# Mutations in a minibinder against a Bdellovibrionota lipocalin-domain protein

The target was a lipocalin/cytosolic fatty-acid binding domain-containing protein from Bdellovibrionota.

Target sequence: MRSLILLAMIAFASCAQADIHDRLPTADHVEINRYIGKWYAVTSLPQFFTRKCLGQTAEYGIKDSKTITVLNTCLKKKGKTTTIEGQAVIKNFDTNAELEVTFNNFFTRLFKVKGEYVIVKIDTDYKTVMVASSNRKSLWIMSRTPSIDADVLKDYVAYAEELGFDSHQFINSQF

Starting minibinder sequence: SHKEFAEDLIDELRRRLKEAFPDDPEDDEDEYPQTSLADFLHASREVLEAHKNDDPADLKERVLAFVEVFIKSRKKKKQ

Backbone model:
Amino acid sequence: MRSLILLAMIAFASCAQADIHDRLPTADHVEINRYIGKWYAVTSLPQFFTRKCLGQTAEYGIKDSKTITVLNTCLKKKGKTTTIEGQAVIKNFDTNAELEVTFNNFFTRLFKVKGEYVIVKIDTDYKTVMVASSNRKSLWIMSRTPSIDADVLKDYVAYAEELGFDSHQFINSQF
Amino acid sequence: SHKEFAEDLIDELRRRLKEAFPDDPEDDEDEYPQTSLADFLHASREVLEAHKNDDPADLKERVLAFVEVFIKSRKKKKQ
């Protein structure tokens, strides 16, 4: 599924920001070896497909010189979890911050779903990252730990607003 | 209109899913995203909107083929 289309249903933020949705700034250069590992999505825009998730994590690994493996986990009630596997292909080697994600399940193969994955901001110590789509319909603020310093989160949310996201629509994960 | 076409088609998809899985809830809290009946219907709406300028008959045929593949796959997993 092209995530562009799905994510339009929360329209209230779009009226003032229509002209900035074409491109997102990226991190200058992402060192993939430092990006690998587990990330907790502490704050995000709600998505229909993850509406049942109390929390989400992503785990990344190296597949080859242009591709990382993706394991996304949905935390549900009563400690239940479910997972989906996929891969992300690096689209711009100057930055390594523009990727295309595909998942390995029947549903995404049937609809040929691909997701745009832009690393728009990352800490120099790789402890906090913001990932979004250029149409402003998906966004995750992720941390190496289940919780995040309130001042750091505040800075990331402020940056998201500068980029045209409506932070009133953000949801916080429960880990 | 495309809106009426899309909603009529989604109603048909829902009817086929209900016929195939009469005891399944449309939305299942235990299913991971992109596997429930509601997930299929939502994705179908997205496809219909993304392709609203395509020939309606061709689009309908493609989407109806998708639901049949989904039904077959889901029945196989439950066996």

All structures were computer models, and all binding effects were predicted from them rather than measured.

## Candidate 1: p.Val47Tyr

Val47, in the binder's second helix, rested against target Phe111 and was changed to tyrosine. Predicted binding after p.Val47Tyr was stronger, and this candidate became the current lead. Tyr47 met the same phenylalanine, probably offering its ring a broader surface than valine could.

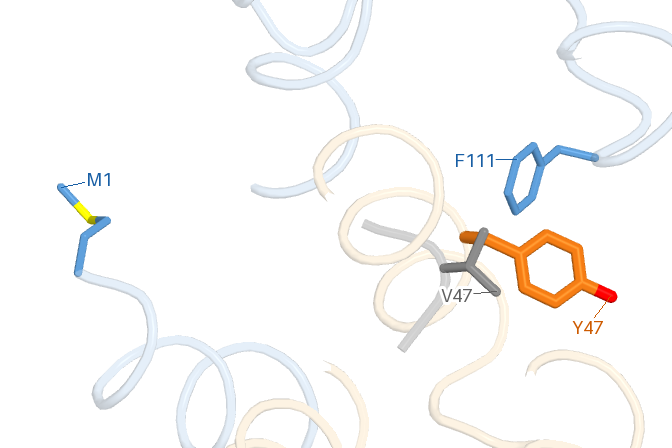
The p.Val47Tyr site beside target Phe111, with the old side chain gray, the new one orange and target residues blue. These views use one predicted model apiece and draw its polar contacts as dashes; the text goes by what most predictions agree on, which may be fewer bonds.

## Candidate 2: p.Asp39Gly

Glycine replaced binder Asp39, a second-helix residue that touched target Phe49 and Phe107 and formed a salt bridge with Arg51. Owing to p.Asp39Gly, the modelled complex weakened, and the mutation was dropped.

Gly39 only grazed target Phe48, Phe49 and Phe107, while binder Gln34 lost its contacts with target Asn105 and Phe107. Removing the side chain apparently cost both charge pairing and packing.

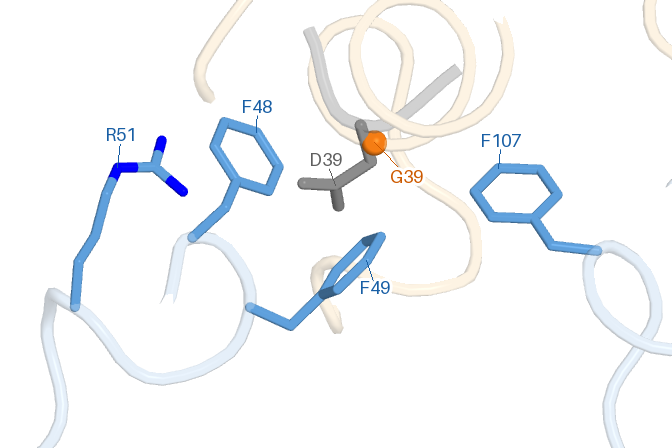
The p.Asp39Gly site with target Phe48, Phe49, Arg51 and Phe107.

## Candidate 3: p.His42Val

Binder His42, lying against target Phe48 and Phe49 from the second helix, became valine. Once this mutation was made, the binder was predicted to grip more loosely than the current lead, so His42 stayed. Val42 reached both rings, but a small, branched side chain may have covered them less well than flat histidine.

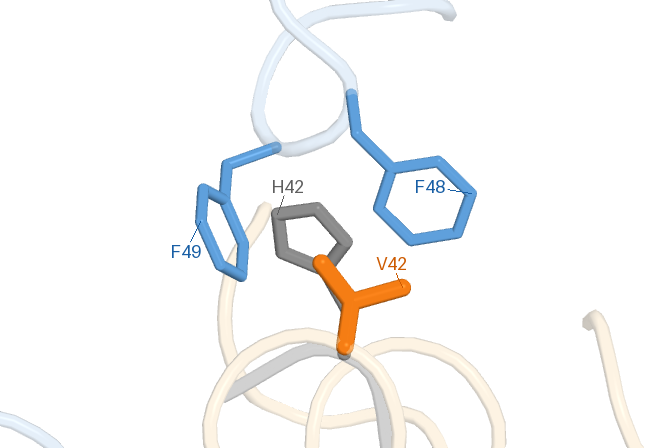
The p.His42Val site with target Phe48 and Phe49.

## Candidate 4: p.Asp27Phe and p.Glu29Asp

Two binder loop residues changed together. Asp27 had formed salt bridges with target Arg51 and Lys52, while Glu29 had touched target Lys52 and made a backbone hydrogen bond to Lys76. Predicted binding under these mutations was severely impaired, and neither was kept.

The candidate could not be placed reliably on the target. Removing one acid and shortening another plausibly disrupted pairing with this basic patch, though their separate effects were unknown.

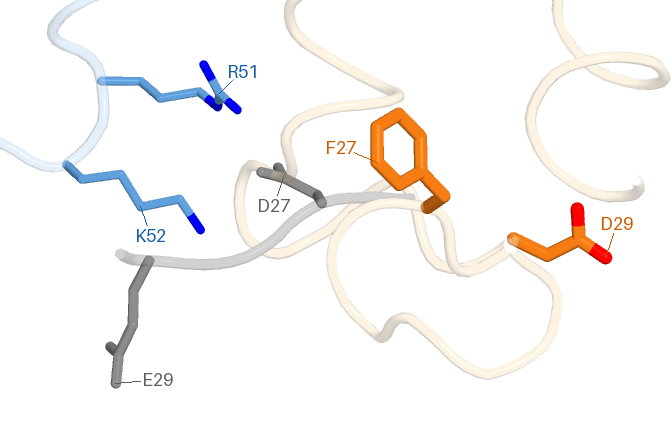
The p.Asp27Phe and p.Glu29Asp variant laid onto the earlier design's pose, near target Arg51 and Lys52.

## Candidate 5: p.Asp39Leu

Leucine replaced binder Asp39, putting a hydrocarbon where the acid had met target Phe49, Phe107 and Arg51. With p.Asp39Leu, affinity was expected to decrease, and the current lead stood.

Leu39 contacted target Phe48, Phe49 and Phe107, but the salt bridge vanished, and binder Gln34 lost hold of target Phe49, Asn105 and Phe107. The added nonpolar surface seemed insufficient to repay those losses.

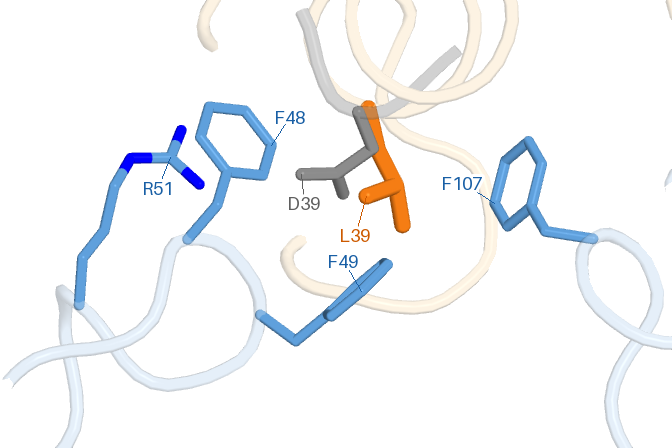
The p.Asp39Leu site with target Phe48, Phe49, Arg51 and Phe107.

## Candidate 6: p.Gln34Val

Binder loop residue Gln34, which touched target Phe49 and Phe107 and hydrogen-bonded to Asn105, became valine. Computed binding after p.Gln34Val was about the same, and glutamine was retained. Val34 kept both aromatic contacts without the hydrogen bond, suggesting that this bond contributed little on balance.

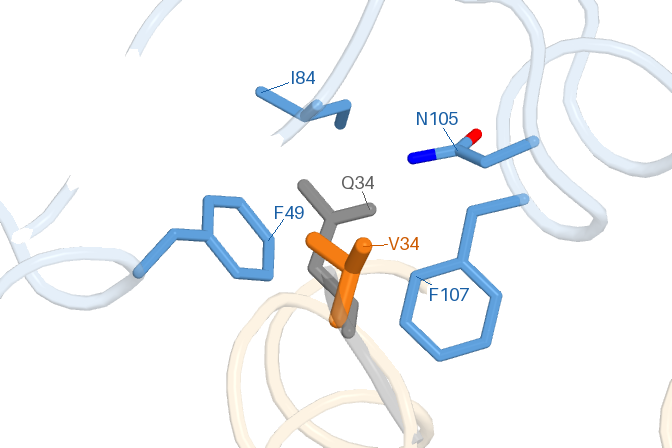
The p.Gln34Val site with target Phe49, Ile84, Asn105 and Phe107.

## Candidate 7: p.Tyr32Trp

Tryptophan replaced binder loop residue Tyr32, which lay against target Thr50, Cys74, Thr82, Thr83 and Ile84 and made a backbone hydrogen bond to Thr82. The modelled complex stayed about as stable as before, and the current lead was unchanged. Trp32 touched only target Thr82, so tyrosine's wider contacts may have been worth little.

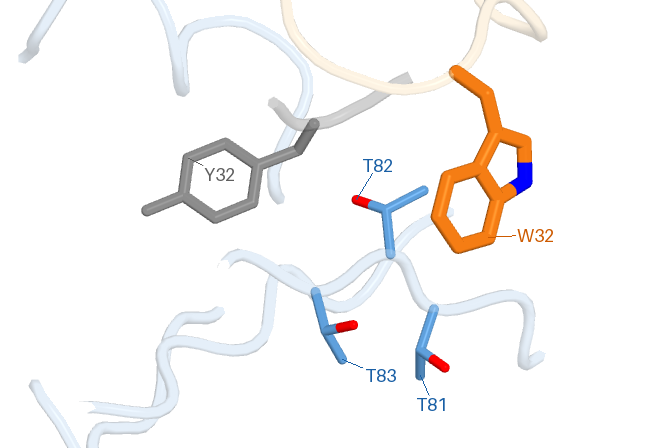
The p.Tyr32Trp site near target Thr81, Thr82 and Thr83, with the old binder laid onto the new pose.

## Candidate 8: p.Phe66Lys

Phe66, in the binder's third helix, leaned on target Leu110 and Phe111 and was changed to lysine. Once p.Phe66Lys was made, the binder was predicted to grip more tightly. It became the current lead, carrying Tyr47 and Lys66.

Lys66 kept both contacts and hydrogen-bonded to the backbone of target Leu110, which binder Phe40 now also touched. Lysine's hydrocarbon stem probably preserved the packing while its amino group added a polar anchor.

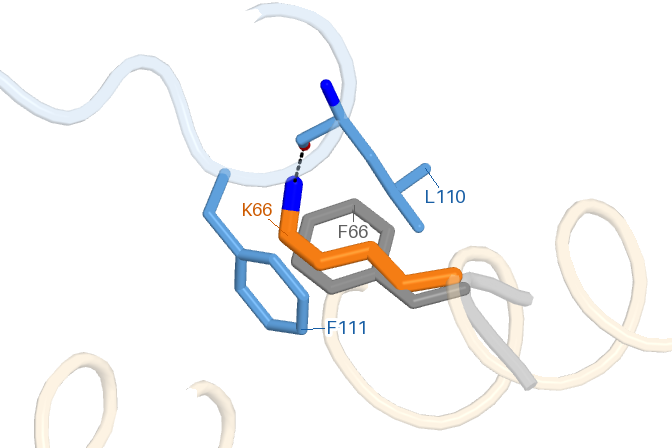
The p.Phe66Lys site with target Leu110 and Phe111.

## Candidate 9: p.Asp39Glu and p.Lys66Ser

This candidate lengthened binder Asp39, the partner of target Phe49, Phe107 and Arg51, and shortened binder Lys66, the partner of target Leu110 and Phe111. Predicted binding under the pair was greatly impaired, and both were discarded.

No dependable bound arrangement emerged. Serine may have been too short to replace lysine, or glutamate may have misplaced the charge, but neither mutation was tested alone.

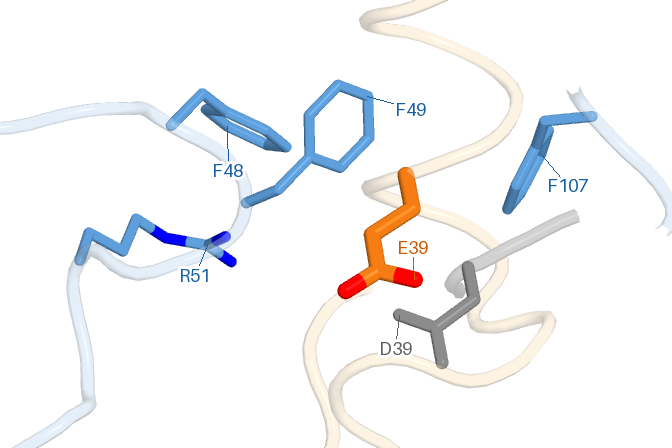
The p.Asp39Glu site with target Phe48, Phe49, Arg51 and Phe107.

## Candidate 10: p.Tyr32Ser and p.Phe40Leu

Two binder aromatics were made smaller. Tyr32 had touched target Thr50, Cys53, Cys74 and Thr82, and second-helix Phe40 had touched target Phe107, Leu110 and Phe111. With both mutations, affinity was expected to fall, so neither was adopted.

Ser32 kept only target Thr82, Leu40 lost target Leu110, and binder Ser44 parted from target Phe111. New polar bonds from binder Glu29 and Glu31 to target Lys52 and Lys76, respectively, apparently failed to offset the pair's thinner packing.

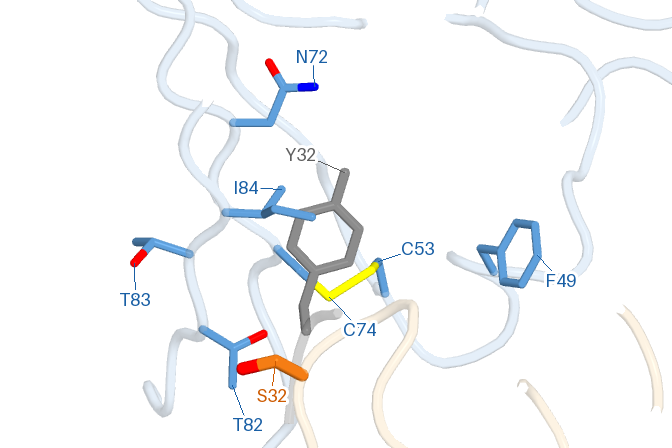
The p.Tyr32Ser site with target residues including Cys53, Cys74 and Thr82.

## Candidate 11: p.Pro33Ile

Binder loop residue Pro33, which sat against Ile84 on a target strand, became isoleucine. Predicted binding after p.Pro33Ile was much weaker, and proline stayed. The modelled placement was too uncertain for contacts to explain this. One possibility was that isoleucine, which branches next to the backbone, distorted the loop.

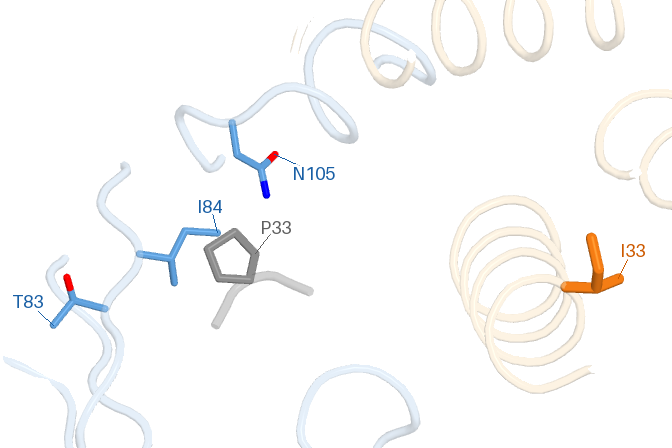
The p.Pro33Ile variant laid onto the earlier design's pose, near target Thr83, Ile84 and Asn105.

## Candidate 12: p.Asp39Gly

Glycine again replaced binder Asp39, now alongside Lys66. The aspartate had still engaged target Phe49, Phe107 and Arg51. Owing to the mutation, the modelled complex weakened, and the current lead stood.

Gly39 scarcely reached target Phe48, Phe49 and Phe107, and binder Tyr32 lost target Cys74. As before, the likely cost was giving up a salt bridge and packing without compensation.

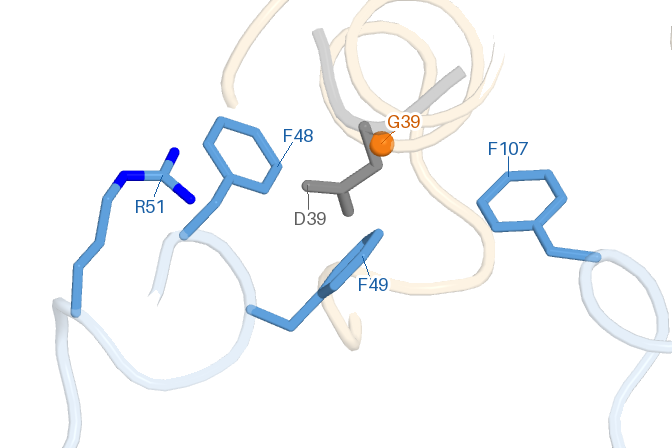
The p.Asp39Gly site amid target Phe48, Phe49, Arg51 and Phe107.

## Candidate 13: p.Asp30Trp

Binder loop residue Asp30, which made a backbone hydrogen bond to target Lys76, became tryptophan. Once this change was made, the binder was predicted to grip about as tightly as the current lead, which was retained.

Trp30 kept the bond, although binder Phe70 lost contact with target Phe106. An interaction made through the backbone probably depended little on the side chain.

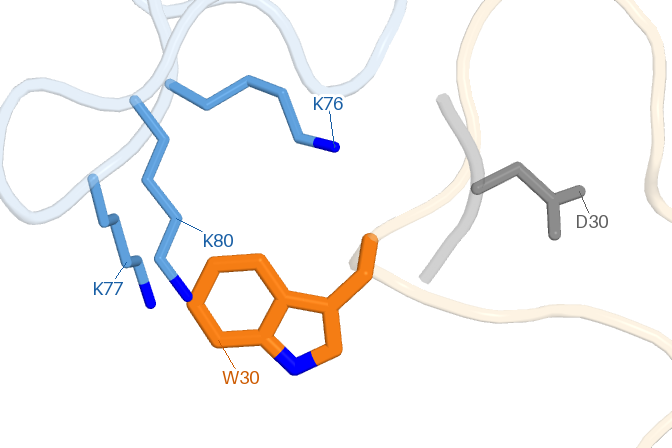
The p.Asp30Trp site with target Lys76, Lys77 and Lys80.

## Candidate 14: p.Pro33Phe

Phenylalanine replaced binder Pro33 beside target Ile84. Predicted binding under p.Pro33Phe was roughly preserved, and the mutation was not carried forward. Phe33 still touched target Ile84. Proline thus appeared dispensable, and isoleucine's difficulty more likely arose from shape than from size.

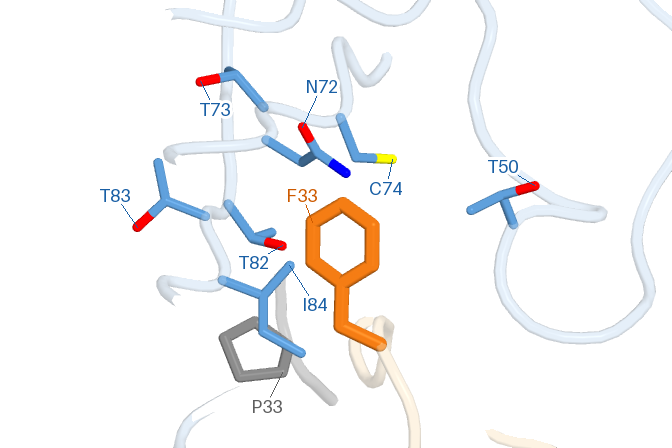
The p.Pro33Phe site with target residues including Thr82, Thr83 and Ile84.

## Candidate 15: p.Asp39Trp

Tryptophan replaced binder Asp39, which contacted target Phe49 and Phe107 and paired with Arg51. With p.Asp39Trp, affinity was expected to decrease, so aspartate remained.

Trp39 touched both phenylalanines but formed no salt bridge. Binder Gln34 gained contact with target Asn105, while binder Phe40 lost target Phe107. Bulk here seemed a poor substitute for charge.

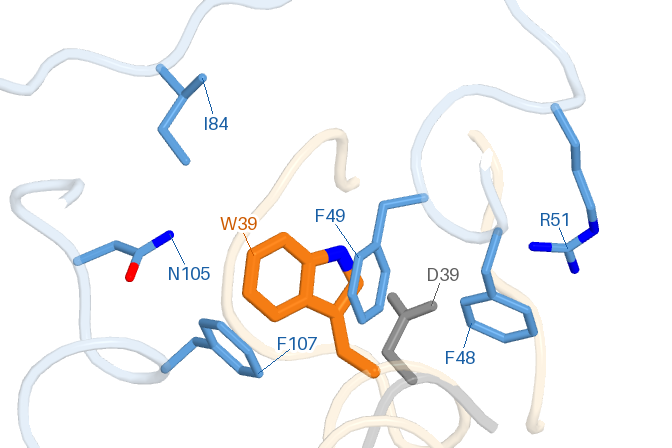
The p.Asp39Trp site with target residues including Phe49, Arg51, Asn105 and Phe107.

## Candidate 16: p.Tyr32Pro and p.His42Tyr

Proline replaced binder Tyr32, next to target Thr50, Cys53, Cys74 and Thr82, and tyrosine replaced binder His42, next to target Phe48 and Phe49. Computed binding after both mutations was about the same, and neither was kept.

Pro32 retained only target Thr82, while Tyr42 met both phenylalanines. Binder Glu31 gained a backbone hydrogen bond to target Lys76, and binder Ser44 lost target Phe111. A ring may have sufficed at position 42, although opposing effects could have cancelled.

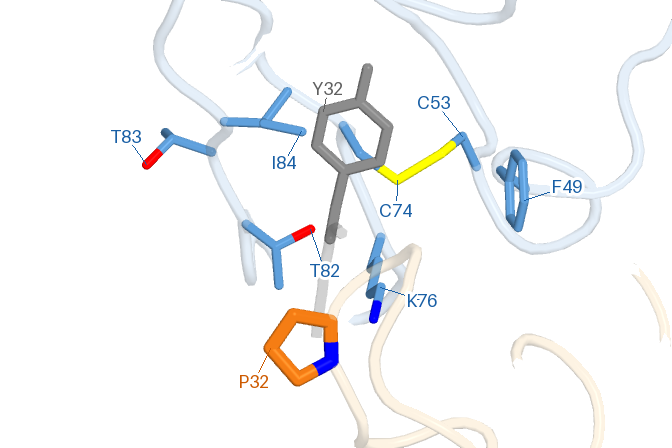
The p.Tyr32Pro site with target residues including Cys53, Cys74, Lys76 and Thr82.

## Candidate 17: p.Asp39Leu and p.Ser73Ala

Leucine replaced binder Asp39 beside target Phe49, Phe107 and Arg51, while alanine replaced the binder's third-helix Ser73 beside target Phe106. The modelled complex held together about as well as before, leaving the current lead in place.

Leu39 touched target Phe48, Phe49 and Phe107, and Ala73 kept target Phe106. The binder shifted, its Glu29 and Asp30 forming salt bridges with target Arg51 and Lys76, respectively. Binder Tyr32 lost target Cys74 and Thr82, and binder Val69 lost target Phe106. The new charge pairs may have balanced the losses.

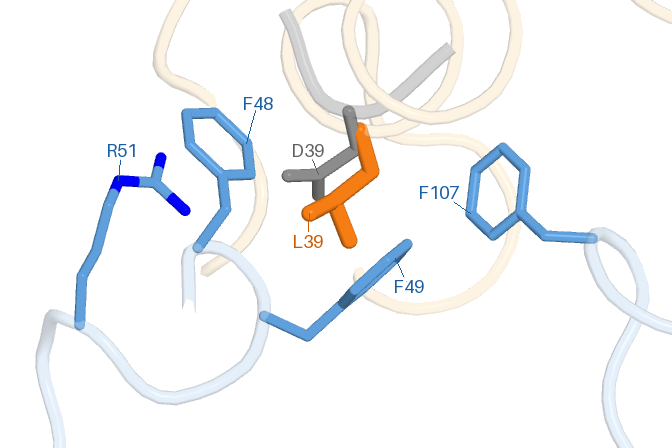
The p.Asp39Leu site amid target Phe48, Phe49, Arg51 and Phe107.

## Candidate 18: p.Asp39Gly and p.Ala43Met

Binder Asp39, the partner of target Phe49, Phe107 and Arg51, became glycine. One helical turn away, binder Ala43, which touched only target Phe111, became methionine. Once both mutations were made, the binder was predicted to grip more tightly, and it became the current lead.

Gly39 merely brushed the nearby phenylalanines and binder Tyr32 lost target Cys74, but Met43 reached target Phe49, Phe107, Phe111 and Val113. Because p.Asp39Gly alone had weakened predicted binding in the same background, the gain was attributable to adding methionine. Its flexible chain probably filled a hydrophobic hollow. Whether glycine helped make room was untested.

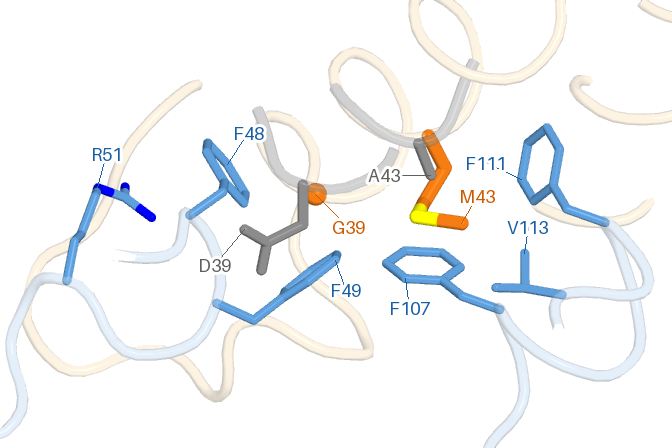
The p.Ala43Met and p.Asp39Gly sites with target Phe48, Phe49, Arg51, Phe107, Phe111 and Val113.

## The design with p.Asp39Gly, p.Ala43Met, p.Val47Tyr and p.Phe66Lys

Candidate 18 ranked best overall, with a confidently modelled interface and far stronger predicted binding than the starting design.

Final sequence: SHKEFAEDLIDELRRRLKEAFPDDPEDDEDEYPQTSLAGFLHMSREYLEAHKNDDPADLKERVLAKVEVFIKSRKKKKQ

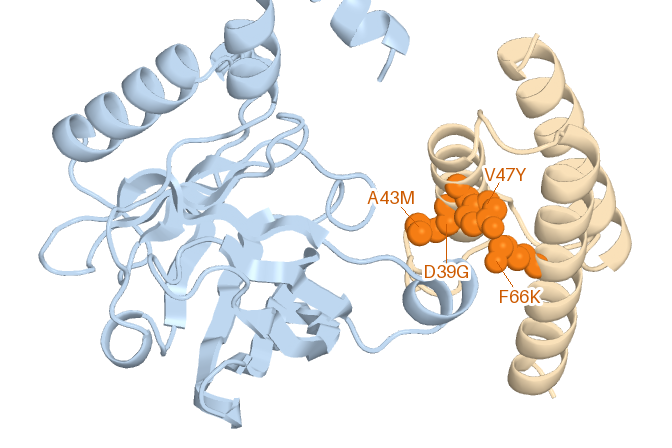
The final complex, with the target pale blue, the binder pale orange and side chains that differ from the start as orange spheres.

The predictions favored a binder whose helices covered the target's hydrophobic surface of Phe48, Phe49, Phe106, Phe107, Leu110, Phe111 and Val113. On the binder's second helix, this meant a long, flexible nonpolar residue at 43 and rings at 42, 47 and probably 40. On the third, it meant lysine at 66, combining packing with a hydrogen bond to the target backbone, supported by Val69, Phe70 and Ser73. In the binder loop, acidic Asp27 and Glu29 appeared to suit the basic patch at target Arg51 and Lys52, whereas binder positions 30, 32 and 34 each tolerated a substitution.

The predictions disfavored isoleucine at binder position 33 and valine at 42, along with the paired mutations at 27 and 29, at 32 and 40, and at 39 and 66. They favored keeping aspartate at 39 unless other contacts, such as those of Met43, made up for its loss.